User: The target is the ribosomal subunit interface protein from Cellvibrionaceae: MQINLSGHHVEVTEALRQCVHAKLSKVFSHNPSLSSISVVLNVEPKQQSVEMITQFMGTQVAIRAVAQDLYEAIPSAAKKLEAALKHRKGQVKSHGNTRVSDNITDGLSVAANVSDEEVNNVA

The starting antibody Fv, numbered sequentially along each chain, is: VH: QVQLVQSGAEVKKPGASVKVSCKASGFTFTDYSMHWVRQAPGQRLEWMGWIYPGYGDTIYDAKFQGRVTITRDTSASTAYMELSSLRSEDTAVYYCARFDDDLLSLDVWGQGTLVTVSS VL: DIVMTQSPDSLAVSLGERATINCKSSQSLLESLLGRNALAWYQQKPGQPPKLLIYWASYRASGVPDRFSGSGSGTDFTLTISSLQAEDVAVYYCKQAYKGHTFGGGTKVEIK

This is the structural model for those sequences.
Amino acid sequence: MQINLSGHHVEVTEALRQCVHAKLSKVFSHNPSLSSISVVLNVEPKQQSVEMITQFMGTQVAIRAVAQDLYEAIPSAAKKLEAALKHRKGQVKSHGNTRVSDNITDGLSVAANVSDEEVNNVA
Amino acid sequence: QVQLVQSGAEVKKPGASVKVSCKASGFTFTDYSMHWVRQAPGQRLEWMGWIYPGYGDTIYDAKFQGRVTITRDTSASTAYMELSSLRSEDTAVYYCARFDDDLLSLDVWGQGTLVTVSS
Amino acid sequence: DIVMTQSPDSLAVSLGERATINCKSSQSLLESLLGRNALAWYQQKPGQPPKLLIYWASYRASGVPDRFSGSGSGTDFTLTISSLQAEDVAVYYCKQAYKGHTFGGGTKVEIK
């Protein structure tokens, strides 16, 4: 499993990296089929945000969390991701006996714009 | 009681590989990154790399990239460090240590494993 | 790569006197979002693994006596032992964790 971590207008320090890994550890313990997550940290003058994108059960799951600082935004993003993955699990189970799989996401996921600079460090 | 217990001392010939184990107890193994640090006799501590045991992601210091492999067995709460193509200058005590991200520091250390490389 | 330089290499201090150890980094260790410096101090006695003394430059780890204190910011850091005890004979290492992980060269503290 791989975490692809990058920063926009913020240097990815070891403190940020370890915070991301620590908070995502619990998400992976409940969802061991995850192979990779793309994480983008962003700092603007009045807000800081975290975007997380992964593939799960045949669909892209994307979330975004906003806070006044990244050390609040990162835990919030991990919690939103866990909720989105649980929601996707529920969709698959409730549609598992149908002929058509719908990948409708009801607002737990936010489509992320992928920048050309999203991946700088690979484990 | 929070504890890291390492495998015993090893004697190796140049060109061989060594694999050192580090068994964790008293804490949730998958909640902390596990680091490896070595110390040649009379020399400074030298950071080698880390693993995050929950999903096996690793980062290595450039000096050891290509020769070191850090792995884990989560069912055994055990981390491993394998160093290949050993040379006499790889003679050192090898430590595993738990990294606490709240402290940004190595707060629990194993007892150390002496690896001796000699012909 | 961040280079960590300790001074002095060795230090002899009389029992009960102050020991001062310096650590310099090649670039700032200030984690600006937290307002904290990514620096730790470790004590290593002969034949033992290192022991964490100070984290975030100035916070004592659990069980560390009050005579140990850390100070400094940015690139210049100090470990102070206010009244040296016999059990404080050890090698002391600073370590950065701002980007990557790097130990200083160590400072051996002895009783004069």

Reply: Every structure here, and every gain, loss or tie in binding, is computed rather than measured.

User: With H: and L: marking the antibody chains and target residues unprefixed, what about glutamate in place of H:Asp101 plus histidine in place of L:Tyr98?

Reply: This mutant is predicted to bind about as tightly as the starting design, which remains the parent. In CDR-H3, glutamate still lies against Gln18 and also reaches Ala22. In CDR-L3, histidine gives up tyrosine's hydrogen bond and packing with Glu11, keeping the Thr13 contact and the backbone bond to Glu14. The swaps may be individually neutral or may cancel.

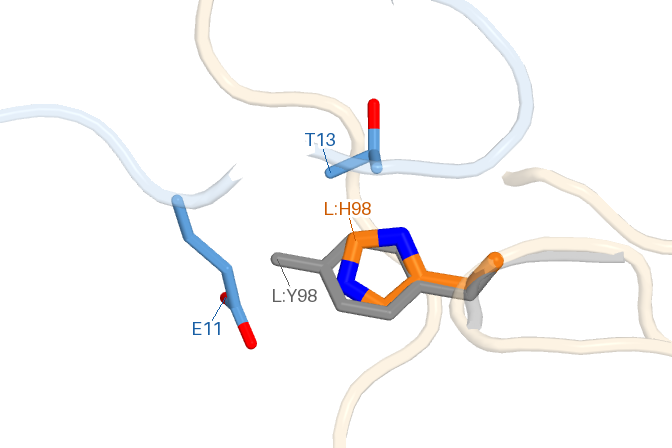
Histidine in place of L:Tyr98 near Glu11 and Thr13, with the old side chain gray, the new orange and target residues blue. Dashes in these pictures mark polar contacts in a single prediction; the discussion ignores those that don't recur across predictions.

User: What does tyrosine in place of H:Asp57 do?

Reply: The mutant is predicted to bind more tightly and becomes the parent. Aspartate in this CDR-H2 position only grazes the target, whereas tyrosine rests against Gln2, Ile3 and His21. A larger, uncharged side chain probably suits this partly nonpolar patch. The gain comes despite L:Glu31 losing its hydrogen bond to Tyr71.

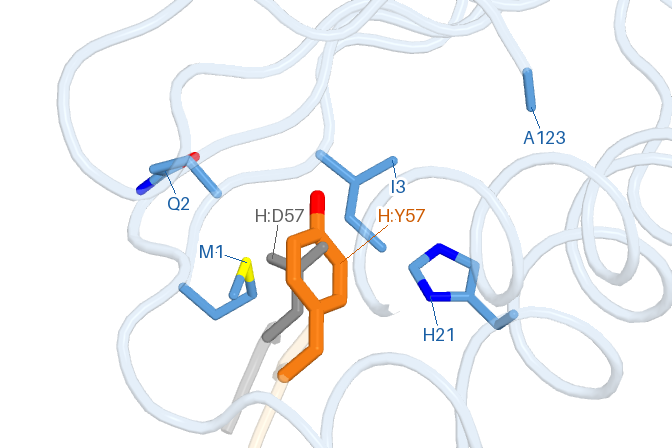
Tyrosine in place of H:Asp57, with Met1, Gln2, Ile3 and His21.

User: And tryptophan in place of H:Tyr52, with leucine in place of L:Gly100?

Reply: Tighter binding is predicted, so both swaps carry forward. Tryptophan covers the same helical residues as tyrosine, His21, Ala22 and Ser25, perhaps more fully. Leucine, like glycine, scarcely reaches Glu14. Elsewhere, H:Ile59 gains contact with Arg17 and L:Glu31 recovers its bond to Tyr71. Neither swap can be credited alone.

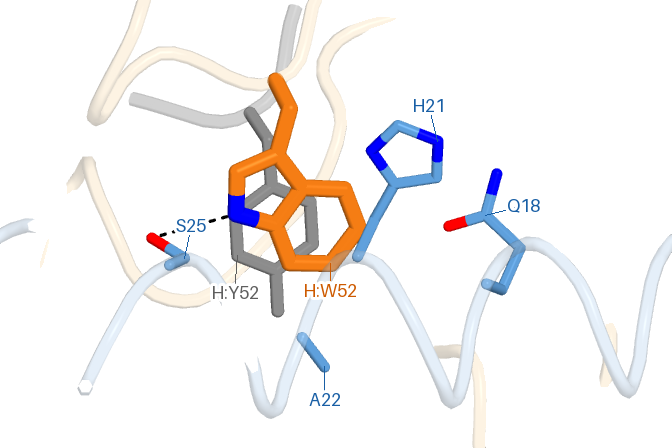
Tryptophan in place of H:Tyr52, with Gln18, His21, Ala22 and Ser25.

User: How does arginine in place of H:Ser33 fare?

Reply: It is predicted to bind far more weakly, and the parent stays. Serine in CDR-H1 hydrogen-bonds to Gln18. The mutant has no reliable placement on the target, so its contacts are unknown, but a long, charged side chain plausibly cannot fit where serine does.

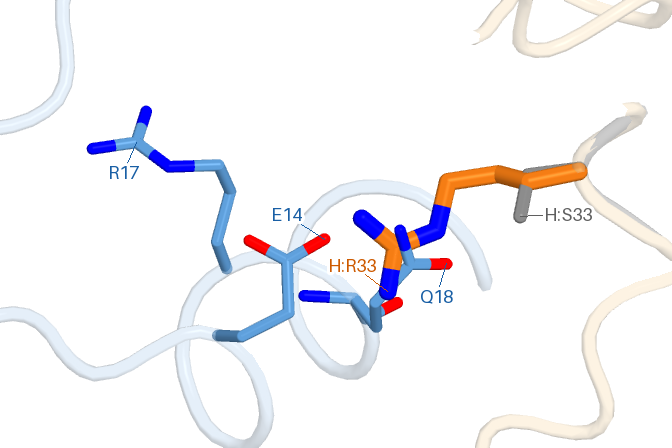
Arginine in place of H:Ser33, overlaid on the parent's pose, with Glu14, Arg17 and Gln18.

User: What about serine in place of L:Glu31?

Reply: This mutant is predicted to bind more weakly and is set aside. The CDR-L1 glutamate lies against Thr13 and Tyr71 and hydrogen-bonds to both. Serine, probably too short to span the gap, makes no lasting contact, and L:Leu33 also loses touch with Leu70.

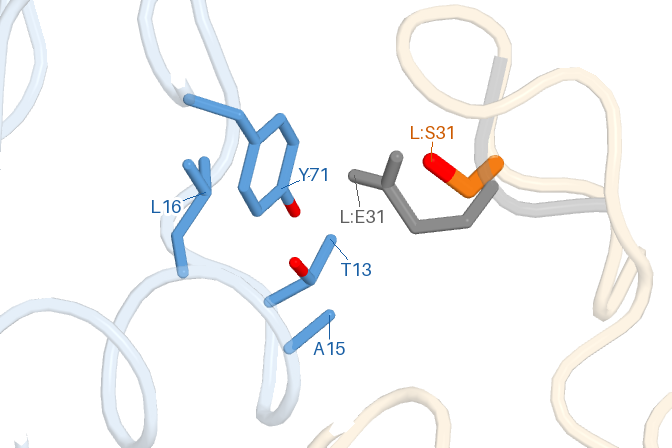
Serine in place of L:Glu31, with Thr13, Ala15, Leu16 and Tyr71.

User: And isoleucine in place of H:Asp101?

Reply: The mutant is predicted to bind more tightly and takes over as parent. Both side chains sit against Gln18. Elsewhere, H:Trp50 gains contact with Gln18, while H:Tyr55 loses its bond to the His21 backbone and L:Glu31 its packing on Tyr71. These contacts do not clearly explain the gain. Removing a charge that has no partner may help, which would fit the earlier tie for the mutant carrying glutamate here.

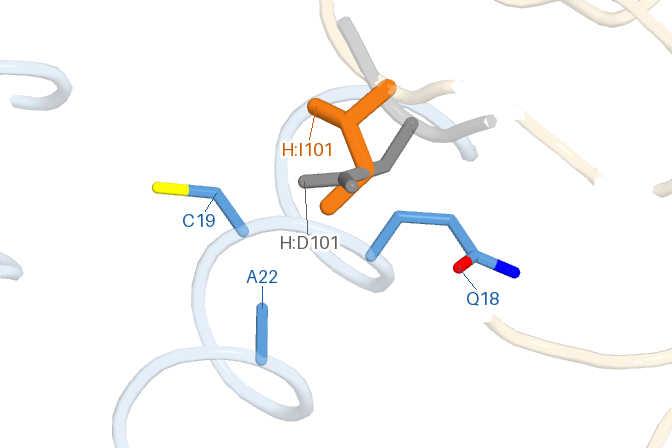
Isoleucine in place of H:Asp101, with Gln18, Cys19 and Ala22.

User: What happens with phenylalanine in place of H:Tyr57?

Reply: Predicted binding is essentially unchanged, so tyrosine stays. Either ring rests on Ile3 and His21, suggesting that the hydroxyl contributes little.

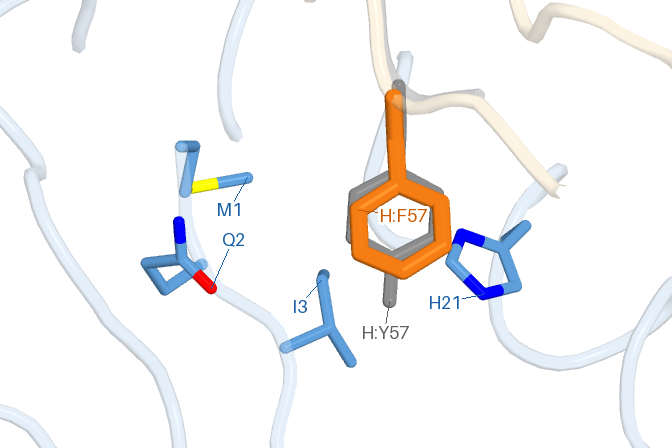
Phenylalanine in place of H:Tyr57, with Met1, Gln2, Ile3 and His21.

User: And methionine in place of H:Tyr55?

Reply: The prediction is a tie, and the parent is kept. This CDR-H2 tyrosine nestles among Met1, Ile3, His21, Ser25 and Phe28. Methionine keeps those contacts and adds Leu24, losing the hydrogen bond to His21 but forming a backbone bond with Met1. A flexible chain apparently fills the space as well as a ring.

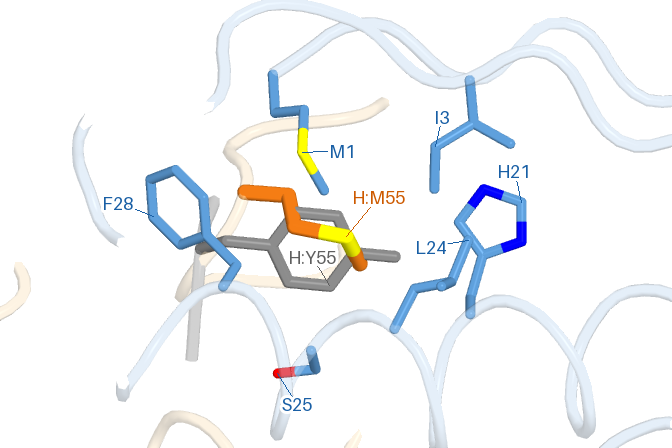
Methionine in place of H:Tyr55, with Met1, Ile3, His21, Leu24, Ser25 and Phe28.

User: How about tyrosine in place of L:Glu31?

Reply: It is predicted to bind more weakly, so glutamate remains. Tyrosine contacts Thr13 and Ala15 and bonds to the Ala15 backbone, but the hydrogen bonds to Thr13 and Tyr71 disappear. New heavy-chain contacts, including a salt bridge from H:Asp31 to Lys26, do not compensate. As with serine, L:Leu33 leaves Leu70. Both results suggest that glutamate's reach and hydrogen-bond acceptors matter.

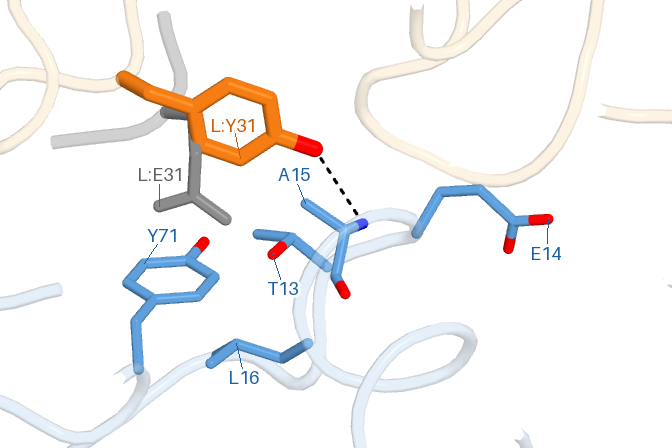
Tyrosine in place of L:Glu31, with Thr13, Glu14, Ala15, Leu16 and Tyr71.

User: What does leucine in place of H:Tyr57 give?

Reply: It is predicted to bind about as tightly as the parent, which stands. Leucine keeps the His21 contact but loses Ile3, while neighboring H:Tyr55 picks up Leu24. The advantage over aspartate thus seems to come from hydrophobic bulk, with no need for a ring.

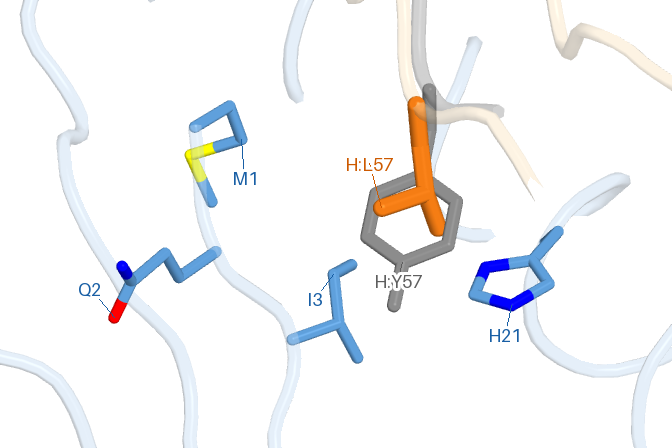
Leucine in place of H:Tyr57, with Met1, Gln2, Ile3 and His21.

User: And threonine in place of L:Tyr98?

Reply: No real shift in binding is predicted, and tyrosine is retained. Threonine loses the contacts with Glu11 and Thr13, leaving only the backbone bond to Glu14. That bond also survives with histidine, so the main chain may matter more here than the side chain.

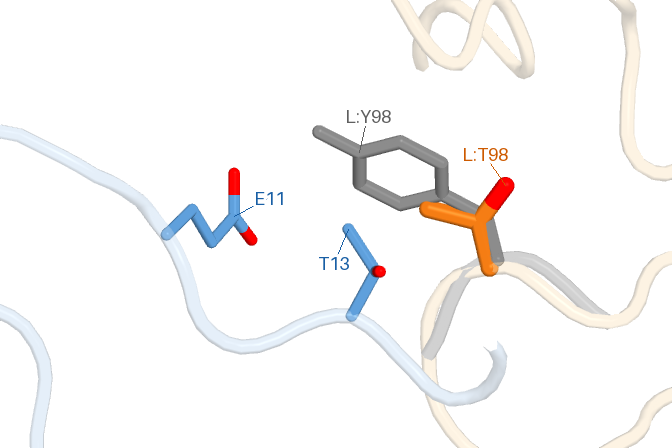
Threonine in place of L:Tyr98, with Glu11 and Thr13.

User: What about glutamate in place of H:Asp31?

Reply: Predicted binding stays level, leaving the parent as it is. The CDR-H1 aspartate only brushes Lys26, and glutamate, though longer, finds no stable partner.

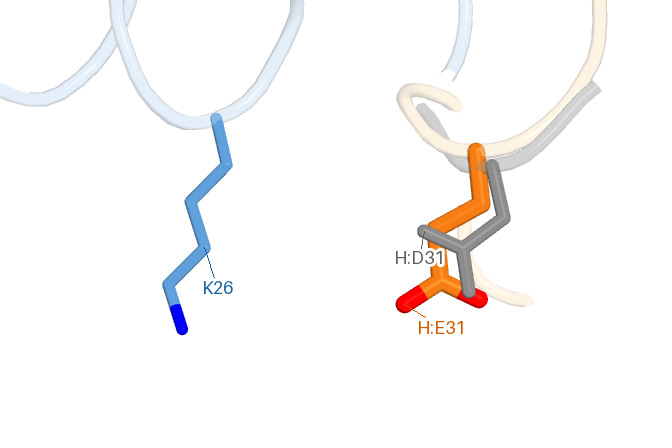
Glutamate in place of H:Asp31, with Lys26.

User: And asparagine in place of H:Thr30?

Reply: The mutant is predicted to bind much like the parent and is not adopted. Both residues hardly meet Ser25, so there is probably little to gain or lose.

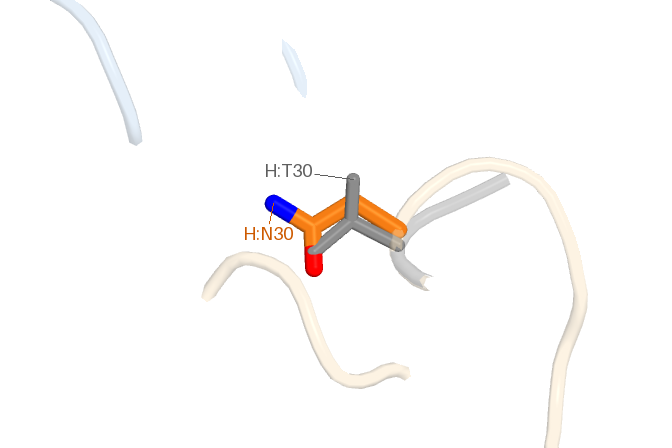
Asparagine in place of H:Thr30, with no target residue near enough to draw.

User: How do glutamine in place of H:Tyr55 and arginine in place of L:Ala97 fare together?

Reply: Predicted binding is about the same, and neither swap is kept. Glutamine retains tyrosine's contacts with Met1, Ile3, Ser25 and Phe28 and its hydrogen bond to His21, adding bonds to the backbones of Met1 and His21. Arginine, like alanine, only skims Glu14 and Ala15. H:Asp31 gains a salt bridge to Lys26, while L:Glu31 loses its bond to Tyr71, so gains and losses may balance.

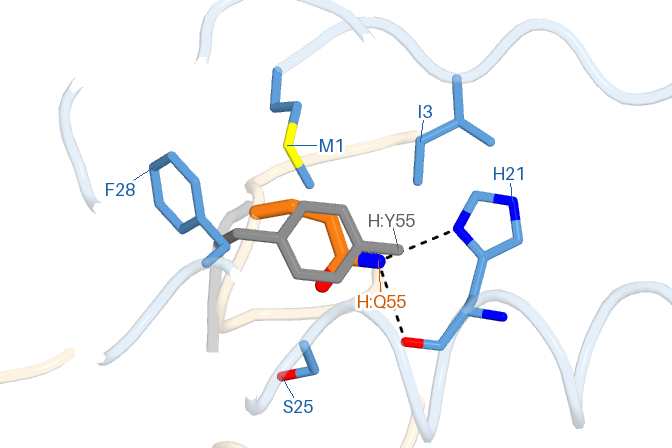
Glutamine in place of H:Tyr55, with Met1, Ile3, His21, Ser25 and Phe28.

User: What about tyrosine in place of L:Leu34?

Reply: It is predicted to bind about equally well, so the parent holds. The CDR-L1 leucine contacts only Tyr71. Tyrosine adds packing with Gln48 and Asp69 and hydrogen bonds to Gln48 and the Leu70 backbone. However, L:Leu33 trades Leu16 and Leu70 for Val43, and L:Glu31 stops packing on Thr13, which may offset the additions.

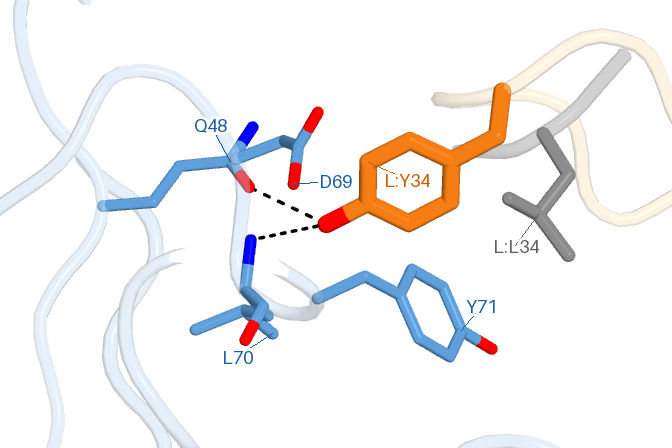
Tyrosine in place of L:Leu34, with Gln48, Asp69, Leu70 and Tyr71.

User: And leucine in place of H:Thr30, with asparagine in place of L:Leu34?

Reply: The prediction shows no clear difference, and the parent is unchanged. The new leucine only grazes Ser25 and Ser29, asparagine largely gives up the Tyr71 contact, and H:Gly54 gains a backbone hydrogen bond to Ser25. Both swapped positions seem tolerant.

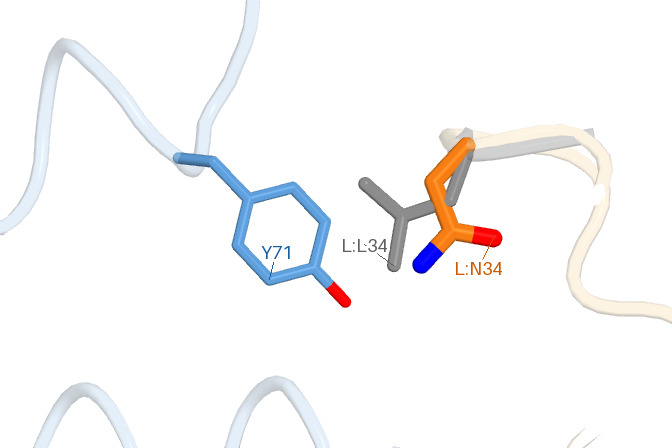
Asparagine in place of L:Leu34, with Tyr71.

User: Which design is best overall, and what does this target want?

Reply: The best carries H:Trp52, H:Tyr57, H:Ile101 and L:Leu100. It is predicted to bind far more tightly than the starting design, with a confidently modelled interface: VH: QVQLVQSGAEVKKPGASVKVSCKASGFTFTDYSMHWVRQAPGQRLEWMGWIWPGYGYTIYDAKFQGRVTITRDTSASTAYMELSSLRSEDTAVYYCARFDIDLLSLDVWGQGTLVTVSS VL: DIVMTQSPDSLAVSLGERATINCKSSQSLLESLLGRNALAWYQQKPGQPPKLLIYWASYRASGVPDRFSGSGSGTDFTLTISSLQAEDVAVYYCKQAYKLHTFGGGTKVEIK

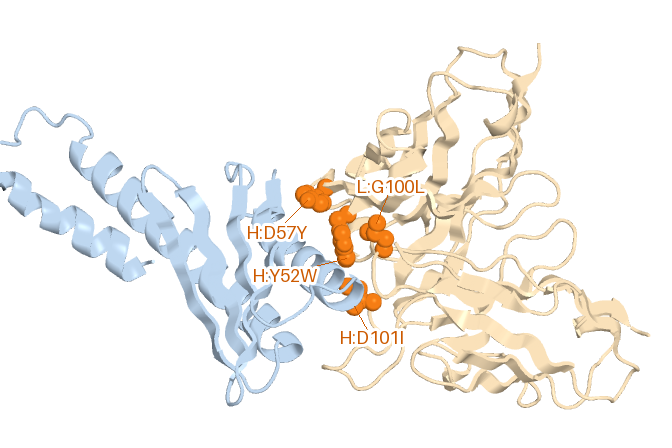
The final complex, with the target pale blue, the binder pale orange and side chains that differ from the start as orange spheres.

The predictions favor uncharged bulk along the target helix bearing Gln18 and His21: tyrosine, phenylalanine or leucine at H:57, and isoleucine at H:101. H:Trp52 covers His21 and Ala22 and bonds to Gln18 in the final model, though its benefit is inseparable from that of L:Leu100. H:55 fills the space near Ile3 and Phe28 equally well as tyrosine or methionine.

They also favor keeping two polar residues, the small H:Ser33 at Gln18 and L:Glu31 between Thr13 and Tyr71. H:Trp50, L:Leu33, L:Lys99 and L:His101 supply further contacts, but no mutant tests them. H:30, H:31, L:34 and L:98 accept the swaps tried without predicted gain. The choices to avoid are arginine at H:33, serine or tyrosine at L:31, and aspartate at H:57 or H:101.